A tryptophan near the N terminus of the target, a DUF7352 domain-containing protein from Listeriaceae, was the landmark of this site: all three CDR loops of the starting nanobody touched it.

Target sequence: MNWKIYKYELEIKDSQTIDVPAESVVLSIKNQHEKPVLYVLSDLDCERKGYIRIECRGTGHPCTGTEPFEIVETVLLDDGNLVFHFFTHRMPIPYRQSIS

Starting nanobody: QVQLVETGGGSVQAGDSLTLSCAASERIDSFYVMGWYRQVPGKEREPVAALIIRLNRTNYADSVEGRFTISRDNAKNTMYLRMSSLKPEDTAVYYCAAISVTEEIILLRYWGQGTQVTVSS

Predicted starting complex, target first:
Amino acid sequence: MNWKIYKYELEIKDSQTIDVPAESVVLSIKNQHEKPVLYVLSDLDCERKGYIRIECRGTGHPCTGTEPFEIVETVLLDDGNLVFHFFTHRMPIPYRQSIS
Amino acid sequence: QVQLVETGGGSVQAGDSLTLSCAASERIDSFYVMGWYRQVPGKEREPVAALIIRLNRTNYADSVEGRFTISRDNAKNTMYLRMSSLKPEDTAVYYCAAISVTEEIILLRYWGQGTQVTVSS
């Protein structure tokens, strides 16, 4: 149970996933030096892995495929000329454990 | 300015049960994680149990799983550790801890002052 904050640069695209420890909590998505950055609180002692789904949409565009997400973060880039809305969940989806 | 106060420590015999309490000065559902750690003199603090509040999950160290139970009462701002089937190896100072995260994404970690648990054979 050794908790630390990690950051992950995101791409500007409709869909992506980020691999993280299964025991992680999504904190936020923020602008850092003109890049969208995902902040995650993770337990370093957790060996199990999961992934975080992230959807991104521009203002005024259809939000198809984002309906169940718990978190919406808006990132302003290029001095506010570009506006992107990121959709994600608070917790990762664990990878399957079918190993024998 | 978060304060955590442990109570319920004491001396017991092997096989006994004991419940520790951790009273918080703030709402416990405002933290991301709360947990119990223990320390034997001359060793590093080791994790015992965690309550991952934002995920509503519990985790236990292997050495206590099946014997210890972490729980909470939000109305009382209190976290508990019920310890059953205690062993001399469980003798330690027990600390509660809490993790919060600010809007600036700064991790803040708070510790109680500790409570002694002594288990005699």

That residue, target Trp3, lay on a strand and met binder Val33, Ile52 and Ile99. The binder's CDR3 also covered target Ile5, Leu27, Lys30 and Tyr39, while CDR2 faced Glu23, Val25, Arg90 and Met91. Residue numbers run sequentially along each chain, without an antibody scheme. Every structure and binding effect here was predicted by computer, and none was measured.

The first step, V101Y in CDR3, was predicted to diminish binding. Binder Val101 had rested against target Ile5 and Leu27, whereas the tyrosine variant could not be placed reliably on the target. The ring may have been too large for that spot, and valine stayed.

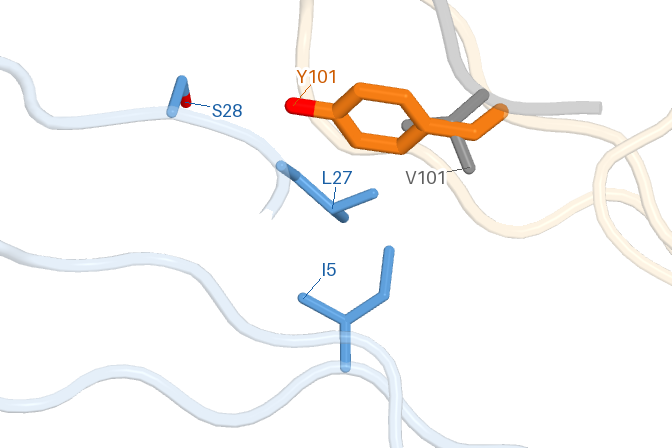
V101Y is shown beside target Ile5, Leu27 and Ser28, with the old side chain in gray, the new one in orange and target residues in blue. These views use one predicted model apiece and draw its polar contacts as dashes; the text counts only contacts that most of the models share.

Y32E in CDR1 and I105M in CDR3 together were predicted to boost binding. Binder Glu32 kept the tyrosine's contacts with target Leu27 and Leu41 but left Val25. Met105 traded target Ile5 for Leu27 while staying against Lys30 and Tyr39, and binder Arg54 settled against target Arg90. Neither substitution could be credited alone, and both were carried forward.

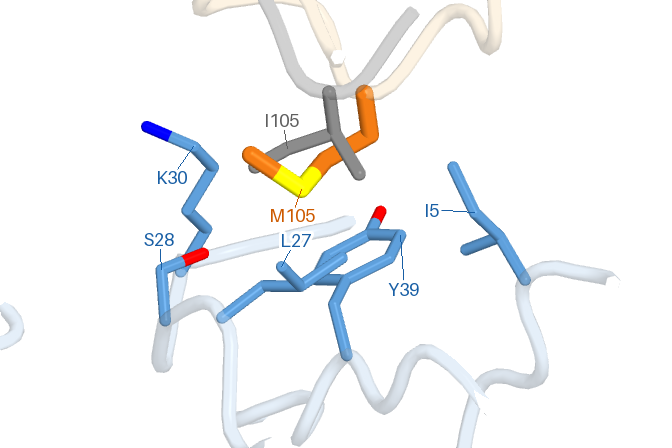
I105M is shown among target Ile5, Leu27, Lys30 and Tyr39.

For M105L, the predicted effect was negative. Leucine touched target Leu27, Lys30 and Tyr39 just as methionine had, so the contacts did not explain the difference. An unbranched chain may have fitted that surface more easily, and methionine was kept.

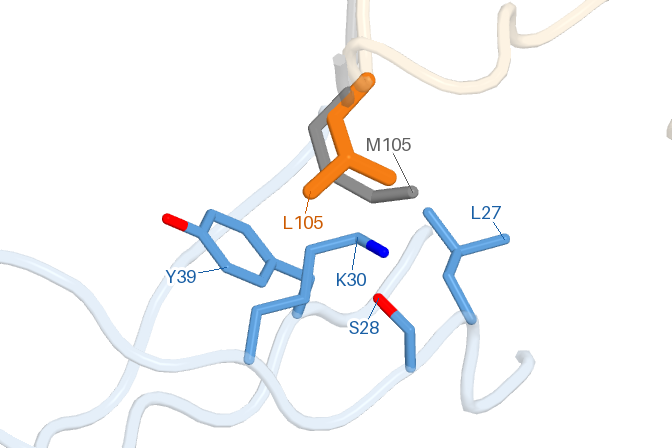
M105L is shown with target Leu27, Lys30 and Tyr39.

The next step paired E32S with L107E in CDR3 and was predicted to be harmful. Binder Ser32 lost target Leu27 and only grazed Leu41. Where Leu107 had lain against target Lys4 and Ile5, glutamate touched Ile5 and hydrogen-bonded to its backbone. The new bond apparently did not make up for the lost packing, and the pair was dropped.

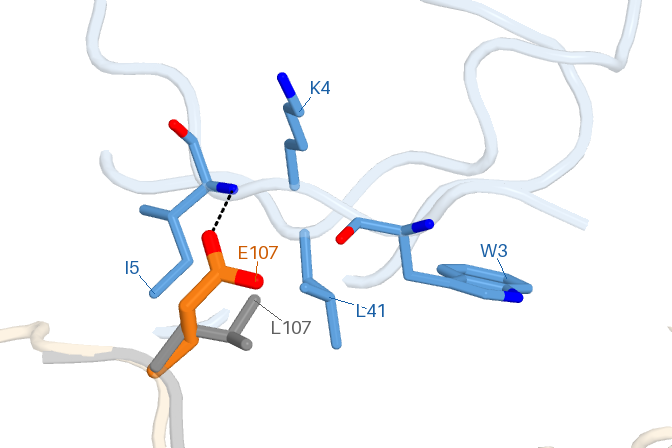
L107E is shown near target Trp3, Lys4 and Ile5.

R57H in CDR2 was predicted to be helpful. Arginine had formed a salt bridge with target Glu23; histidine hydrogen-bonded to the same residue and also leaned on Met91, while binder Ile52 gained contact with target Val25. A compact polar ring plausibly suited a spot with both acidic and nonpolar neighbors. His57 joined the best design so far.

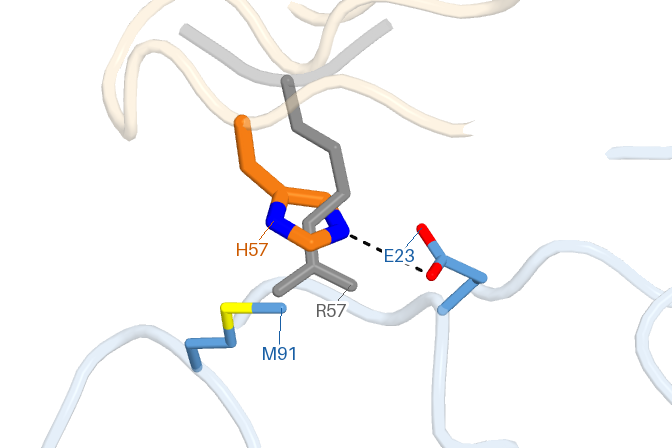
R57H is shown with target Glu23 and Met91.

In the same loop, L55P was predicted to boost binding and was retained. Leucine had touched target Val25, Arg90 and Met91, and proline kept only Met91. Elsewhere, however, binder Glu32 gained a salt bridge with target Arg90, binder Arg54 gained a backbone hydrogen bond to that residue, and binder Ile52 reached Met91. Proline restricts the backbone, so it may have held the loop in a shape that served other residues.

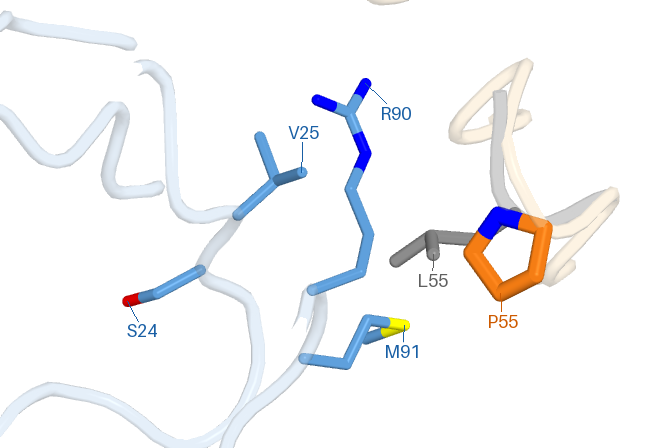
L55P is shown beside target Val25, Arg90 and Met91.

Combining E32Y with I52L in CDR2 had a negative predicted effect. The restored tyrosine still touched target Leu27 and Leu41 but could not form the salt bridge with Arg90. Binder Leu52 kept target Trp3 and Met91 but lost Val25, and binder Arg54 lost its backbone hydrogen bond. Either substitution could have been responsible, and neither was kept.

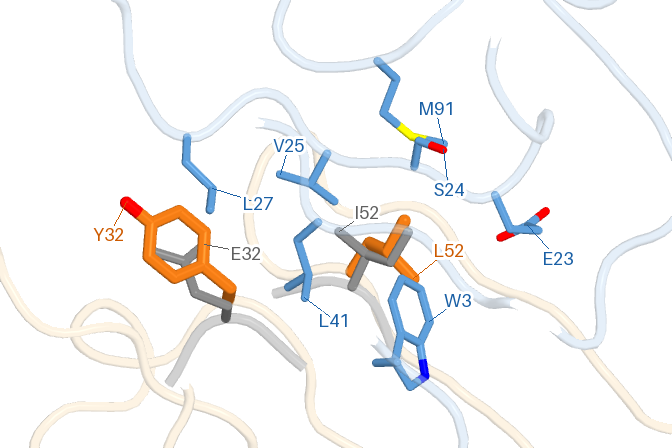
I52L and E32Y are shown with target Trp3, Val25, Leu27, Leu41 and Met91.

I99L with M105Q, both in CDR3, was predicted to be harmless but brought no gain. Leucine matched isoleucine's contacts with target Met1 and Trp3. Glutamine kept target Tyr39 while giving up Leu27 and Lys30, and binder Leu107 replaced Glu32 against target Leu41. Glutamine, unbranched like methionine, may have been tolerated for its shape. The best design so far was unchanged.

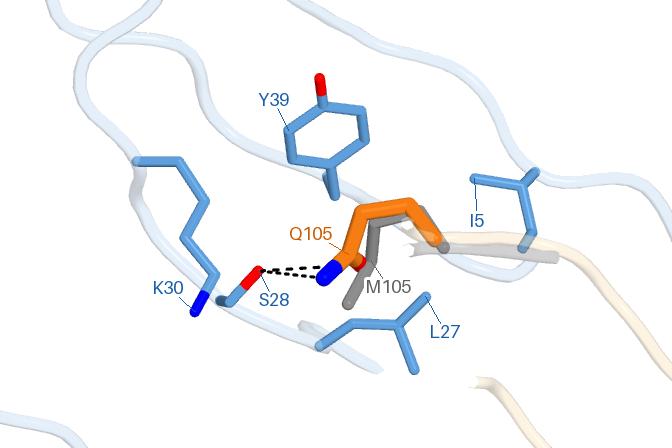
M105Q is shown near target Leu27, Lys30 and Tyr39.

On its own, I52T was predicted to diminish binding. Isoleucine had spanned target Trp3, Val25 and Met91, but threonine reached only Val25, and the binder's contacts around target Met1 were rearranged. The smaller, more polar side chain probably left this hydrophobic patch underfilled, and isoleucine remained.

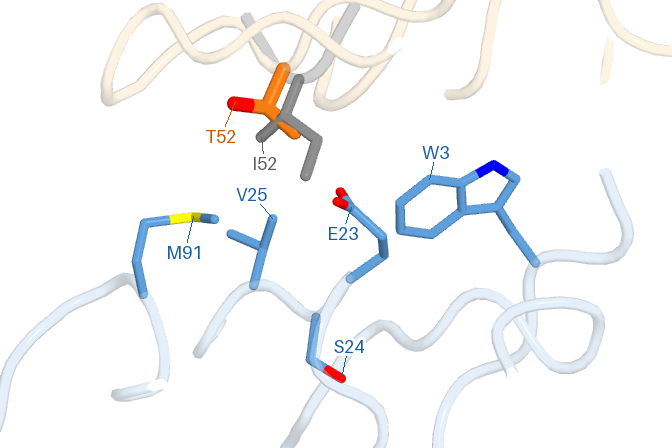
I52T is shown among target Trp3, Val25 and Met91.

M34R in CDR1 with I106G in CDR3 was predicted to be very harmful. Binder position 34 had no stable target contact before or after. Ile106 had only brushed target Ile5, whereas glycine made a backbone hydrogen bond to target Gln32 with the nanobody docked differently. The original residues may have supported the shapes of their loops, and both stayed.

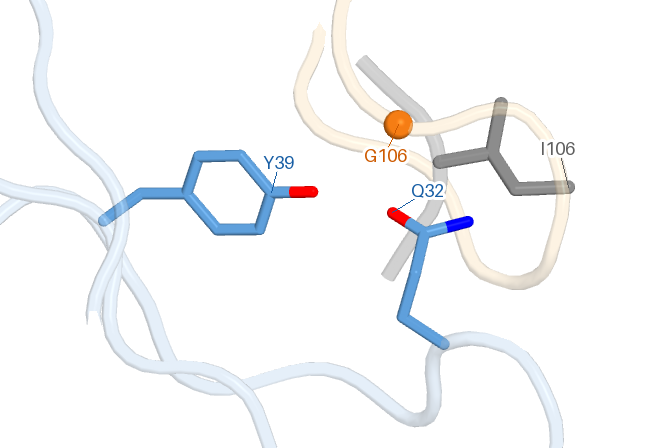
I106G is shown with target Gln32 and Tyr39, with the old binder superimposed on the new pose.

For A98E and R109P in CDR3, the predicted effect was strongly negative. Binder Ala98 had lightly touched target Met1, and Arg109 had hydrogen-bonded to the backbone of target Trp3. The variant gave no trustworthy binding arrangement and was discarded. A crowded charge or a strand distorted by proline were possible causes.

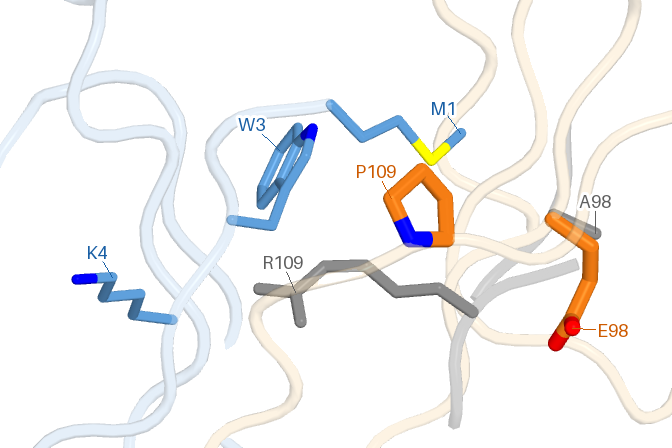
R109P and A98E are shown near target Met1, Trp3 and Lys4, with the variant superimposed on the earlier pose.

The substitution H57N was predicted to diminish binding. Asparagine stayed against target Met91 but lost both the hydrogen bond and the packing with Glu23. Polarity alone seemed insufficient without histidine's reach, and His57 was retained.

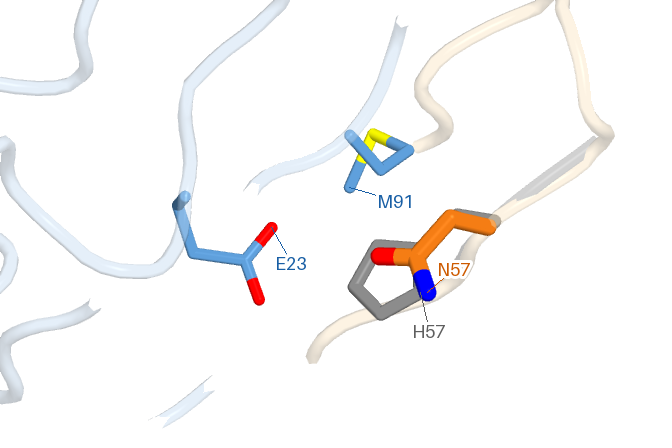
H57N is shown beside target Glu23 and Met91.

Together, V101L and M105W were predicted to diminish binding sharply. Leucine preserved valine's contacts with target Ile5 and Leu27, while tryptophan exchanged target Lys30 for Ile5. Farther away, binder Glu32, Arg54 and His57 lost packing against target Leu27, Arg90 and Glu23, respectively. Added bulk in CDR3 may have unsettled the other loops, and the pair was set aside.

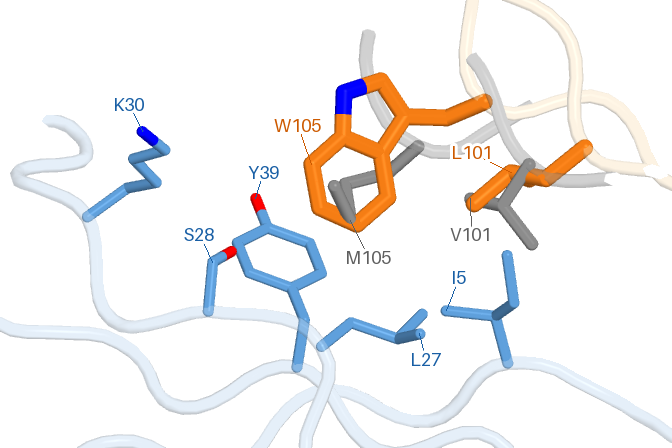
M105W and V101L are shown with target Ile5, Leu27, Lys30 and Tyr39.

I52Y was predicted to be harmful. Tyrosine kept the contacts with target Trp3, Val25 and Met91 and added a hydrogen bond to Glu23. However, binder His57 lost its own hold on Glu23, and binder Arg54 lost its backbone bond to target Arg90. The new bond seemed to come at the neighbors' expense, and tyrosine was not adopted.

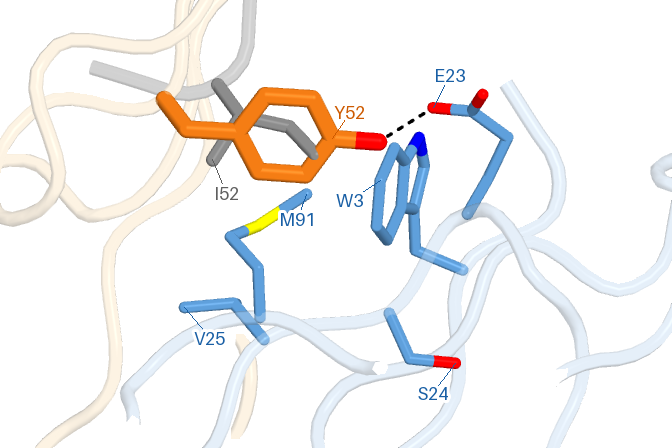
I52Y is shown among target Trp3, Glu23, Val25 and Met91.

With I52F, the predicted effect was also negative. Phenylalanine touched target Trp3, Glu23 and Met91 but left Val25, and both the salt bridge and the backbone hydrogen bond to target Arg90 disappeared. Each aromatic ring had thus disturbed nearby polar contacts, suggesting limited room. Ile52 stayed.

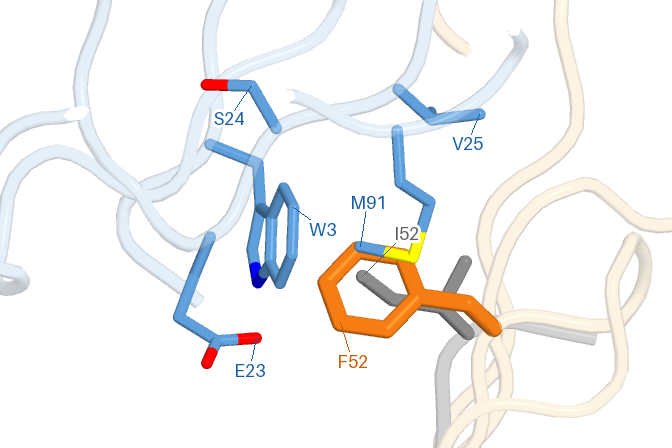
I52F is shown with target Trp3, Glu23, Val25 and Met91.

Back in CDR3, L107W was predicted to diminish binding greatly. Tryptophan held on to target Ile5 but lost Lys4. Binder Glu32 also left target Leu41, and binder Ala97 and Ile99 left target Met1, which met framework Pro47 instead. The large ring probably could not sit where leucine had, and it was rejected.

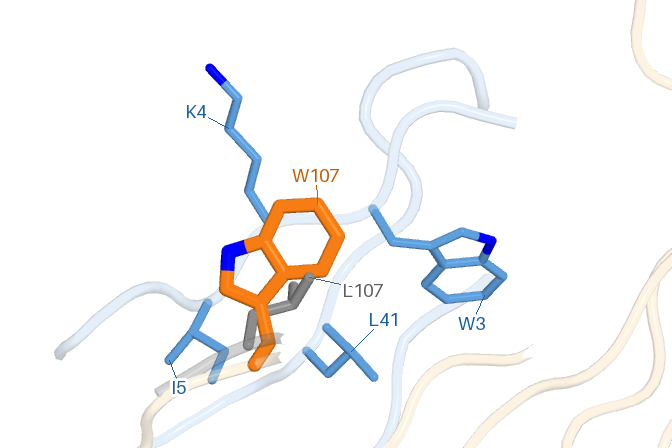
L107W is shown near target Trp3, Lys4, Ile5 and Leu41.

The step combining V101Y and L107M had a strongly negative predicted effect. The nanobody shifted on the target: its Tyr101 met target His61 and Phe84 in place of Ile5 and Leu27, and its Met107 left target Lys4 and Ile5 to skim Leu82. This fitted the earlier result for V101Y alone, although methionine's share was unknown. Neither was kept.

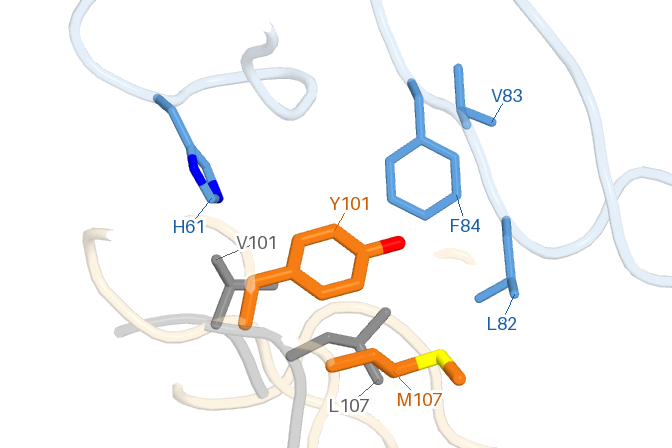
V101Y and L107M are shown with target His61, Leu82 and Phe84, with the old binder superimposed on the new pose.

V33D in CDR1 with M105F was predicted to be very harmful. Binder Val33 had rested on target Trp3, and Met105 on target Leu27, Lys30 and Tyr39, but no dependable placement emerged for the variant. A charge beside the tryptophan, a rigid ring at position 105, or both may have been to blame. The best design so far stood.

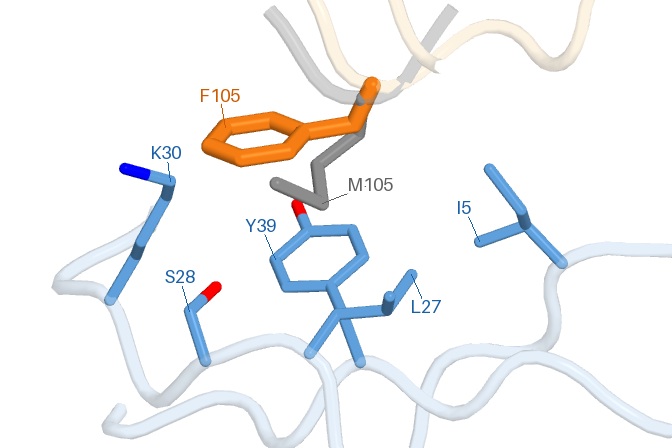
M105F is shown near target Leu27, Lys30 and Tyr39, with the variant superimposed on the earlier pose.

R54W in CDR2 with R109E in CDR3 was predicted to boost binding. Binder Arg54 had held a positive charge close to target Arg90. Tryptophan removed that likely repulsion, kept the packing and backbone hydrogen bond there, and extended onto target Glu70 and Ile71. Binder Glu109 hydrogen-bonded to the backbone of target Met1 instead of Trp3 and lay against Met1. Binder Val33 also gained target Met1, and Leu107 gained target Trp3. Both substitutions were kept, with their separate contributions unresolved.

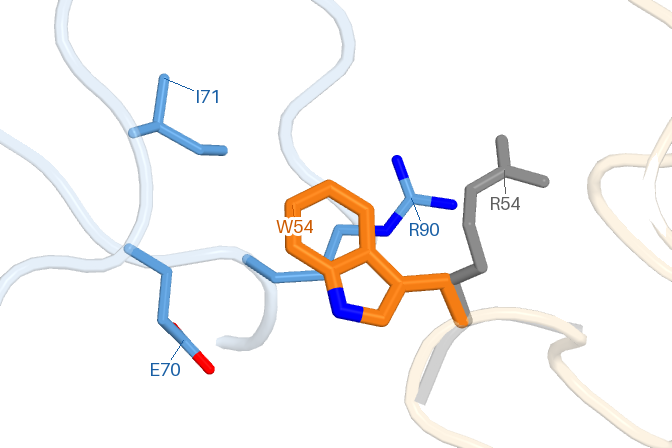
R54W is shown beside target Glu70, Ile71 and Arg90.

The best design overall carried Y32E, R54W, L55P, R57H, I105M and R109E. It had a confidently modelled interface and was predicted to bind far better than the starting nanobody.

Final nanobody: QVQLVETGGGSVQAGDSLTLSCAASERIDSFEVMGWYRQVPGKEREPVAALIIWPNHTNYADSVEGRFTISRDNAKNTMYLRMSSLKPEDTAVYYCAAISVTEEMILLEYWGQGTQVTVSS

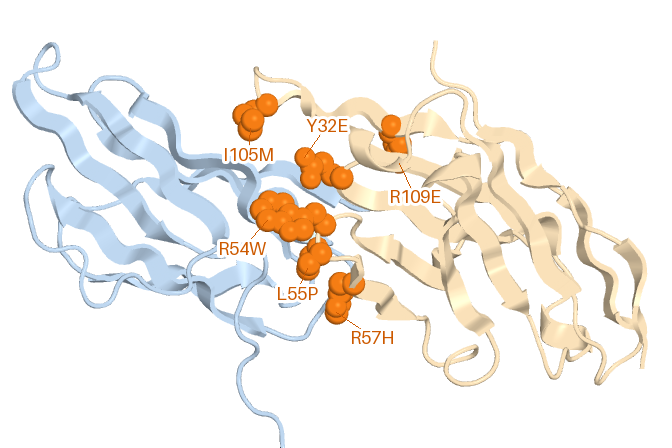
The whole final complex is shown with the target in pale blue, the binder in pale orange and the side chains that differ from the start as orange spheres.

Against this target, the predictions favored moderately sized nonpolar side chains at the heart of the interface: binder Val33 and Ile99 over target Met1 and Trp3, Ile52 across target Trp3, Val25 and Met91, and Val101 and Leu107 around target Ile5. At binder position 105 they favored a flexible, unbranched chain such as methionine, lying along target Leu27, Lys30 and Tyr39.

Around that core, they favored histidine at binder position 57 for target Glu23 and proline at 55, each supported by a single substitution. Paired substitutions supported glutamate at 32 and tryptophan at 54 beside target Arg90, and glutamate at 109 beside target Met1. The predictions argued against aromatic rings at 52, 101 and 107 and against small polar residues at 52 and 57. Less certainly, they disfavored rings at 105, charges at 33, 34 and 98, glycine at 106 and proline at 109. A new hydrogen bond was no guarantee of better predicted binding when existing contacts were lost along with it.